Engineer: The target is an HPt domain-containing protein from unclassified Anaerolineae.

Target sequence: MNHIDPNALDPYREMMGDEADAFVADILNTYLSNSNQLVNSIETCFASGDIATFTRAAHTLKGNSAMFGAQTLTGLALQLEQAGKTNHLENLQPIIAQLKVEYEIVRQELTELRRTLPG

Starting minibinder: MKILEAPNNVVLMKKEKDGKKISFVMYVDDPDSDLPDLVFYRKDGKLYQKDFYTIEEVIKFMEEQ

The two are predicted to dock like this:
């Protein structure tokens, strides 16, 4: 796993105790269920001119991806969020395209991480 | 209430009541943003999500649970 940090949440496991695997698995299940919709919203809302929704989707993907140390995806989402906040919307389509490619890699690595947990 | 922060601005909060029921909140804190942070919390063995703007709001939410 090179695009996420499979140990990103290890510092928190002692505090979570016996529930650590279950809690991390629940967060992963939620990410894997919901994050594709965030990526789709980034693309479709940018194309339709719904910049508020585009910006919020980029913000949410940034935060959720940072939790697992997905630095490249987080950086791309940050650029899109900042572009939306500042209304500097020129030449974003290459960044959106890069984000889609990176998201698929991150999704695959998070899927593998999920398989290491029970349930 | 116990609060742990580590690199990546990830925050874990844990609340125990009388040494038995445990409530967890986990999220990425972005204090420089005016957009809300998506907070994951666990209640009665089930995971929920809710938007909060500040860590103070998250703490207040946890205290009210």
């Amino acid at each position: 796993m090179n695009h996420i940090d499979p140990n990103a949440l290890d510092p928190y496991r002692e505090m979570m105790g016996d529930e650590a695997d279950a809690f991390v698995a629940d967060i992963l299940n939620t990410y894997l269920s919901n994050s594709n919709q965030l990526v789709n919203s980034i693309e479709t809302c940018f194309a339709s001119g719904d910049i508020a929704t585009f910006t919020r989707a980029a913000h949410t993907l940034k935060g959720n991806s940072a939790m697992f140390g997905a630095q490249t995806l987080t950086g791309l989402a940050l650029q899109l969020e900042q572009a939306g906040k500042t209304n500097h919307l020129e030449n974003l389509q290459p960044i959106i395209a890069q984000l889609k490619v990176e998201y698929e890699i991150v999704r695959q690595e998070l899927t593998e991480l999920r398989r290491t947990l029970p349930g | 209430m116990k609060i742990l922060e580590a690199p990546n601005n990830v925050v874990l909060m844990k609340k125990e009541k009388d040494g038995k029921k445990i409530s967890f909140v986990m999220y990425v804190d972005d204090p420089d943003s005016d957009l809300p942070d998506l907070v994951f919390y666990r209640k009665d063995g089930k995971l929920y999500q809710k938007d909060f703007y500040t860590i103070e709001e998250v703490i207040k939410f946890m205290e009210e649970q």

Analyst: Every structure and effect on binding here is computed, not measured.

Engineer: The first trial is P7I+N8M. Binder Pro7 has no steady target contact, and loop residue Asn8 grazes target Ala66. Would the pair alter predicted binding?

Analyst: Yes, it is predicted to be weaker, with no reliable placement of the binder. Such sparse contacts don't explain why, though proline and asparagine often help shape turns. The starting design remains the parent sequence.

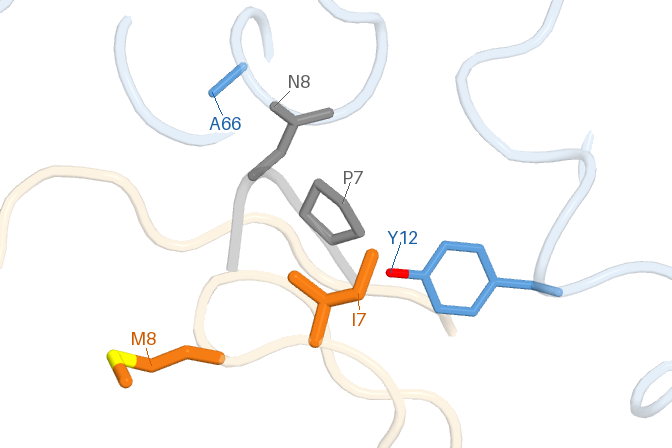
P7I+N8M is overlaid on the earlier pose near Tyr12 and Ala66, with old side chains gray, new ones orange and target residues blue. Here and below, any dashes link polar atoms that lie close in one sampled model; the text counts only contacts that most of the models share.

Engineer: Binder Val10, on strand 2, touches target Tyr12 and Met67, with a backbone hydrogen bond to Tyr12. If I drop V10M, do I miss a better binder?

Analyst: No, predicted binding is about the same, so valine stays. Methionine keeps both nonpolar contacts without the hydrogen bond, and apparently its extra length adds little.

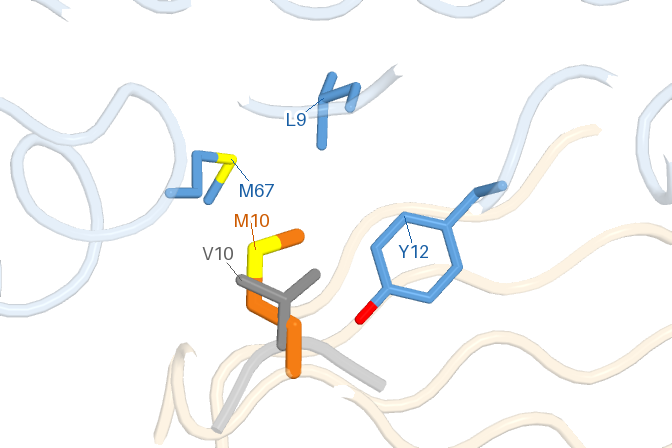
V10M is shown with target Leu9, Tyr12 and Met67.

Engineer: Binder loop residue Pro36 rests against target Arg56, and its backbone hydrogen-bonds to His59. What is the expected effect of P36W?

Analyst: It is expected to diminish binding greatly, and is discarded. No dependable pose emerges, so I can only suggest that tryptophan is too bulky for this loop.

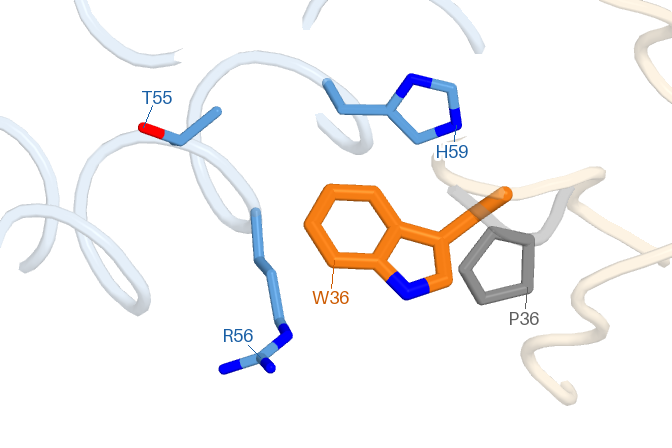
P36W is shown with target Thr55, Arg56 and His59.

Engineer: On strand 4, binder Phe40 contacts target Ile27, Thr30, Asn64 and Met67. Does F40L leave binding unchanged?

Analyst: No, predicted binding falls sharply, and the docking becomes uncertain. Leucine is hydrophobic too, but probably cannot fill the space the broad ring covers. Phenylalanine stays.

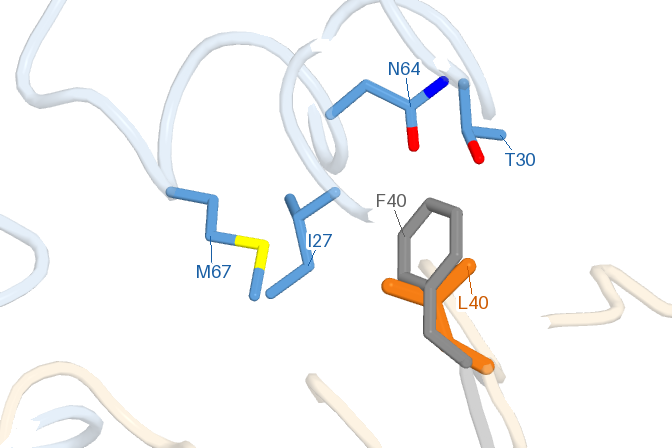
F40L is shown among target Ile27, Thr30, Asn64 and Met67.

Engineer: Binder Met26, on strand 3, reaches target Leu9, Tyr12, Met16, Phe23, Ile27 and Met67. Would M26L bind any differently?

Analyst: Yes, far more strongly by prediction, and it becomes the parent sequence. Yet leucine only brushes Met67. Binder Leu4 and Ala6 shift from target Tyr12 to Pro11, and binder Val10 gains target Ala66. The benefit may come from a rearranged fit, since leucine's own contacts don't explain it.

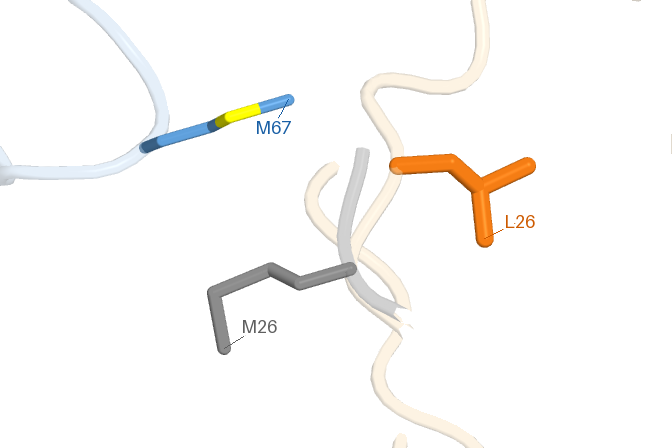
M26L is shown near target Met67, with the old binder overlaid on the new pose.

Engineer: Binder Val25 touches target Tyr12, Phe23 and Met67, while Leu47, on strand 5, meets target Phe23, Asp26 and Ile27. Would skipping V25A+L47F cost me a better binder?

Analyst: Yes, it is predicted to bind better, and both changes carry forward. Ala25 retains only target Phe23, Phe47 keeps all three partners, and binder Phe40 also reaches target Phe23. An aromatic cluster may be forming, but neither change can be credited alone.

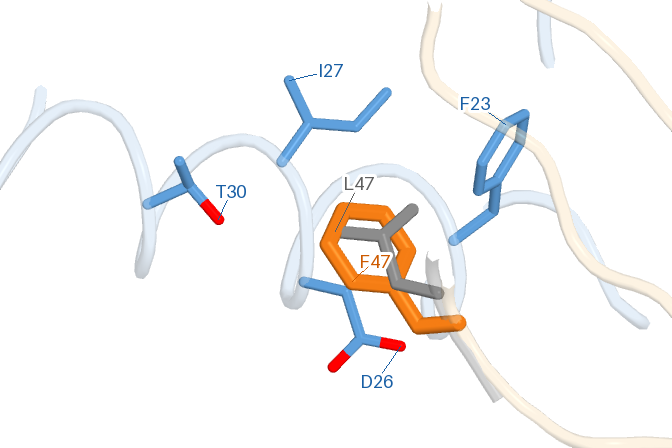
L47F is shown with target Phe23, Asp26, Ile27 and Thr30.

Engineer: On strand 4, binder Tyr41 skims target Phe23, while Arg42 lies against that ring and forms a salt bridge with target Asp26. What should I expect from Y41E+R42I?

Analyst: Much weaker predicted binding, without a trustworthy pose, so neither is kept. Isoleucine cannot form the salt bridge, and glutamate may be unwelcome near an acidic stretch of the target. Either could be responsible.

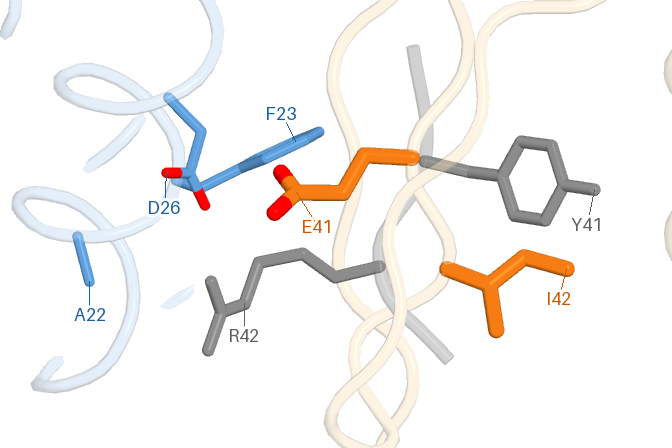
Y41E+R42I is overlaid on the earlier pose beside target Ala22, Phe23 and Asp26.

Engineer: Binder Met13, on strand 2, grazes target Met15 and Met16, and loop residue Asp37 hydrogen-bonds to target His59. Is binding unchanged with M13I+D37E?

Analyst: Yes, essentially unchanged in the prediction, so the parent sequence stands. Ile13 still brushes Met15, and Glu37 keeps the bond to His59, plausibly because it offers the same acidic group. Binder Lys21 and Arg42 gain salt bridges to target Glu19, with no net benefit.

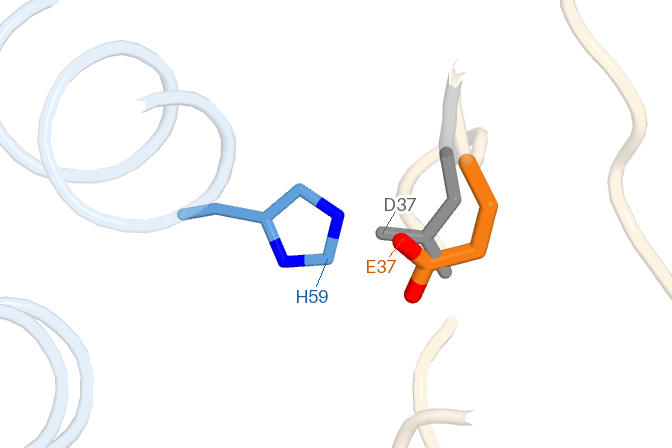
D37E is shown beside target His59.

Engineer: Binder Asn8 lightly touches target Ala66, Gly69 and Gln71, and Asp37 has its bond to His59. Would N8R+D37S make a difference?

Analyst: Yes, modelled binding is weaker, and the pair is set aside. Arg8 gains a salt bridge to target Asp5 and rests on Gly69, but Ser37 hardly reaches His59. Binder Lys14 also loses its hydrogen bond to the backbone of target Met15. The losses may outweigh the new bridge.

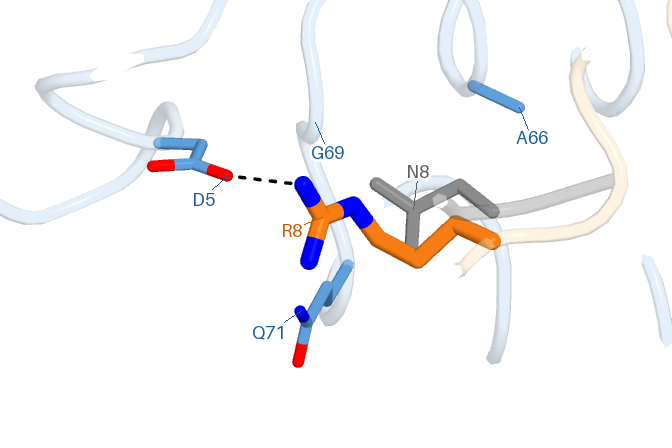
N8R is shown with target Asp5, Ala66, Gly69 and Gln71.

Engineer: Binder Leu26 just brushes target Met67, while neighboring Tyr27 covers target Lys62, Gly63 and Ala66. I'm tempted to drop L26Q+Y27V. Would I miss an improvement?

Analyst: No, it is predicted to bind about equally, so the parent sequence stays. Gln26 meets target Tyr12, Phe23 and Ile27, while Val27 has no steady partner. Binder Phe24 and Val28 gain contacts as Ser23 and Ala25 lose them, suggesting that strand 3 presents its other face with similar success.

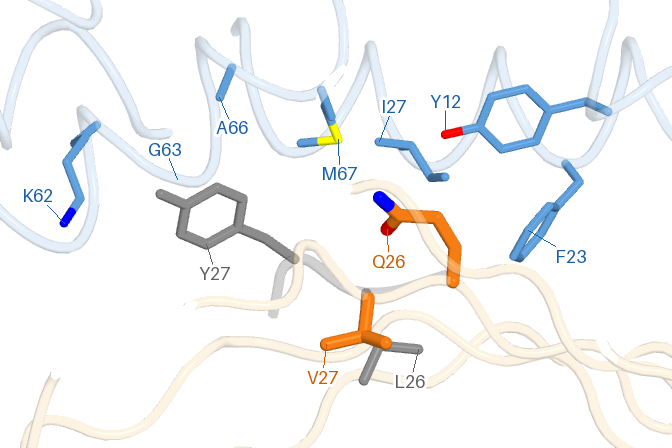
L26Q+Y27V is shown with target Tyr12, Phe23, Ile27, Lys62, Gly63, Ala66 and Met67.

Engineer: Binder Met13 still grazes target Met15 and Met16, and Asp37 still bonds to His59. What is expected of M13L+D37L?

Analyst: No appreciable effect on predicted binding, and it isn't adopted. Leu13 makes the same faint contacts, and Leu37 has no steady ones. The hydrogen bond thus looks dispensable, perhaps because binder Leu38 now meets target His59 and Leu35 meets Glu81.

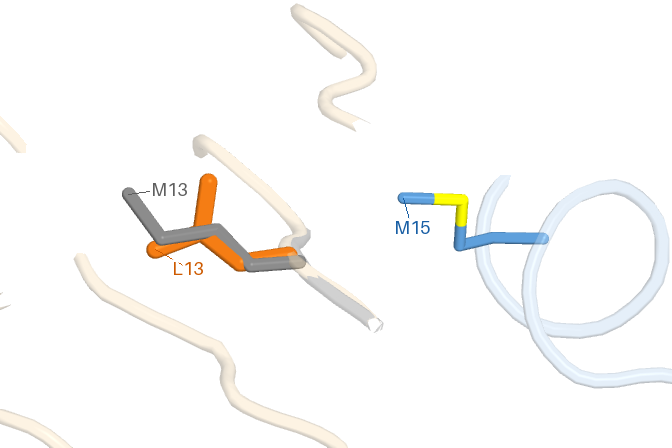
M13L is shown beside target Met15.

Engineer: Binder Leu12, on strand 2, sits against target Pro11, Tyr12, Met15 and Met16. Does L12K leave binding as it is?

Analyst: No, predicted binding drops steeply, and the model cannot place the binder with confidence. Burying a charge in this nonpolar patch is probably costly, so leucine remains.

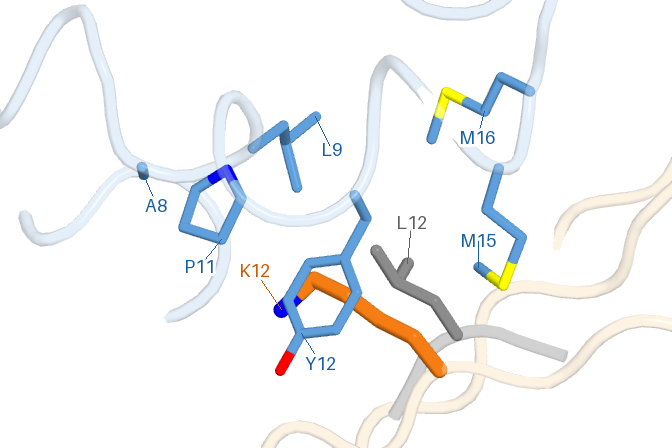
L12K is shown with target Ala8, Leu9, Pro11, Tyr12, Met15 and Met16.

Engineer: Binder Ser23, on strand 3, touches target Met16, and Pro36 hydrogen-bonds through its backbone to target His59. Would S23F+P36L bind differently from the parent sequence?

Analyst: Yes, it is predicted to bind more strongly, and becomes the new parent sequence. The binder's Phe23 lies against Met16, and Leu36 keeps the backbone bond. Binder Asp34 gains a salt bridge to target Arg56 and a hydrogen bond to His59, while Asn8 settles against target Gln71. A ring suits methionine, and the loop may sit better, but the contributions can't be separated.

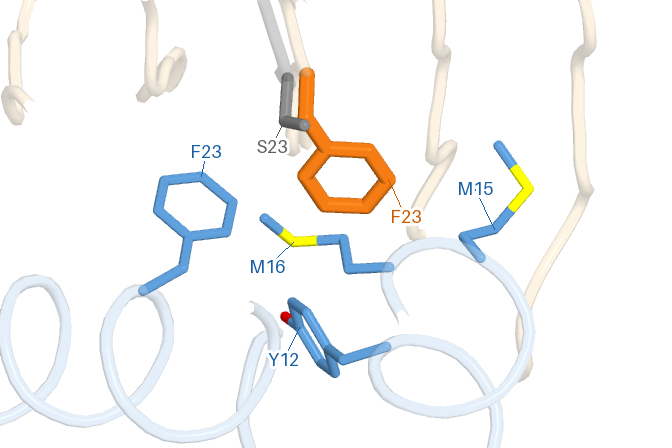
S23F is shown with target Tyr12, Met15, Met16 and Phe23.

Engineer: Binder Leu4, on strand 1, contacts target Pro11 and Met15, and Val10 contacts target Ala66 and Met67. Would leaving out L4N+V10L lose a better binder?

Analyst: No, leave it out, as predicted binding declines greatly. Asn4 keeps only Met15, and Leu10 trades Ala66 for Tyr12. Binder Lys14 loses its bond to Met15, and Asp34 its bridge to Arg56. Polar asparagine may suit the patch poorly, though the larger Leu10 could also shift the fit.

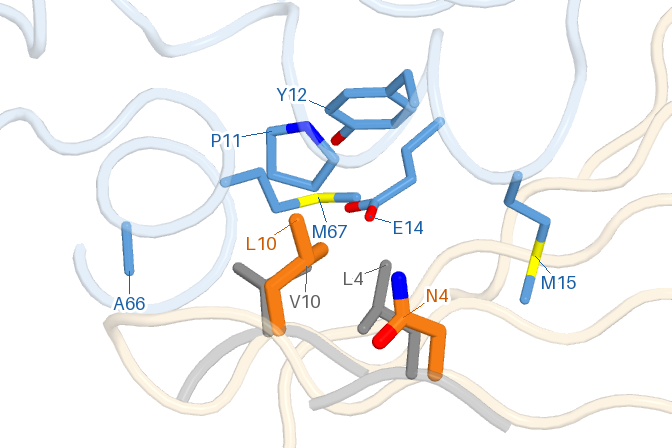
L4N+V10L is shown with target Pro11, Tyr12, Glu14, Met15, Ala66 and Met67.

Engineer: Binder Leu4 touches target Pro11 and Met15, and Tyr27 spans target Lys62, Gly63 and Ala66. What is the expected effect of L4M+Y27E?

Analyst: It is expected to weaken binding, so neither change stays. Met4 keeps both partners and adds target Glu14. Glu27 loses Lys62 despite their opposite charges, and binder Asp34 loses Arg56 and His59. A flat ring may suit the surface over Gly63 better than an acid, though this pair doesn't isolate that.

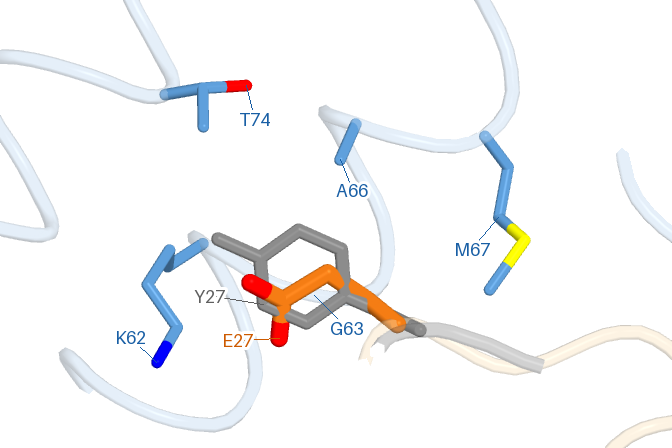
Y27E is shown with target Lys62, Gly63, Ala66, Met67 and Thr74.

Engineer: Binder Leu12 touches target Pro11, Tyr12 and Met15, and Phe47 touches target Phe23, Asp26 and Ile27. Does L12I+F47N leave binding unchanged?

Analyst: No, predicted binding goes down. Ile12 keeps the same partners, while Asn47 loses Ile27 and hydrogen-bonds to the backbone of target Ala22. Binder Lys14, Asp34 and Leu36 lose hydrogen bonds. Giving up the ring is a plausible cause, though isoleucine may contribute.

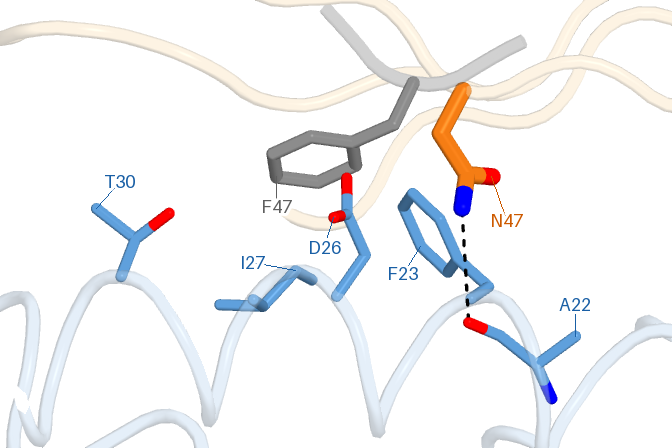
F47N is shown with target Ala22, Phe23, Asp26, Ile27 and Thr30.

Engineer: Which design is best overall?

Analyst: The one carrying S23F+V25A+M26L+P36L+L47F, which has a confidently modelled interface and is predicted to bind far better than the start.

Its sequence is: MKILEAPNNVVLMKKEKDGKKIFFALYVDDPDSDLLDLVFYRKDGKFYQKDFYTIEEVIKFMEEQ

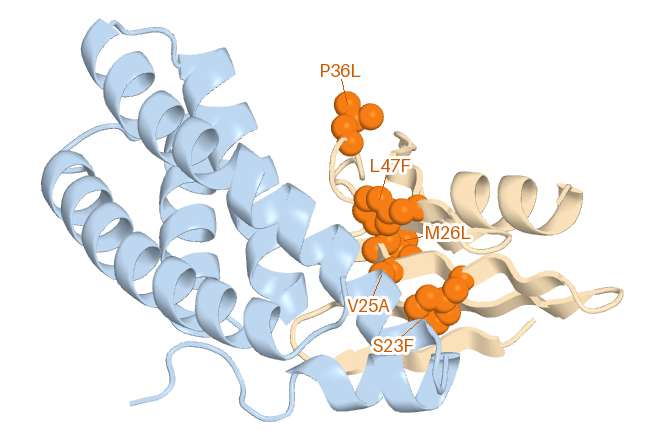
The final complex shows the target in pale blue, the binder in pale orange and the changed side chains as orange spheres.

Engineer: What does this target want from a binder?

Analyst: The predictions favor nonpolar coverage of its helices. Binder Leu4 and Leu12 cover the patch around target Pro11 and Met15, Val10 meets Ala66 and Met67, and the binder's Phe23 meets Met16. Binder Phe40 and Phe47 put rings against target Phe23 and Ile27, with small Ala25 nearby, while Tyr27 lies over Gly63. Leucine at binder position 26 is strongly favored over methionine, despite little direct contact.

Around this core, the favored design matches charges, pairing binder Lys21 and Arg42 with target Glu19, Asp29 with Lys62, and Asp34 with Arg56. Positions 13 and 37 appear more forgiving.

The clearest things to avoid, by prediction, are lysine at 12, tryptophan at 36 and shrinking Phe40 to leucine. On evidence from paired changes only, the predictions also favor keeping Arg42 and avoiding asparagine at 4 or 47 and glutamate at 27.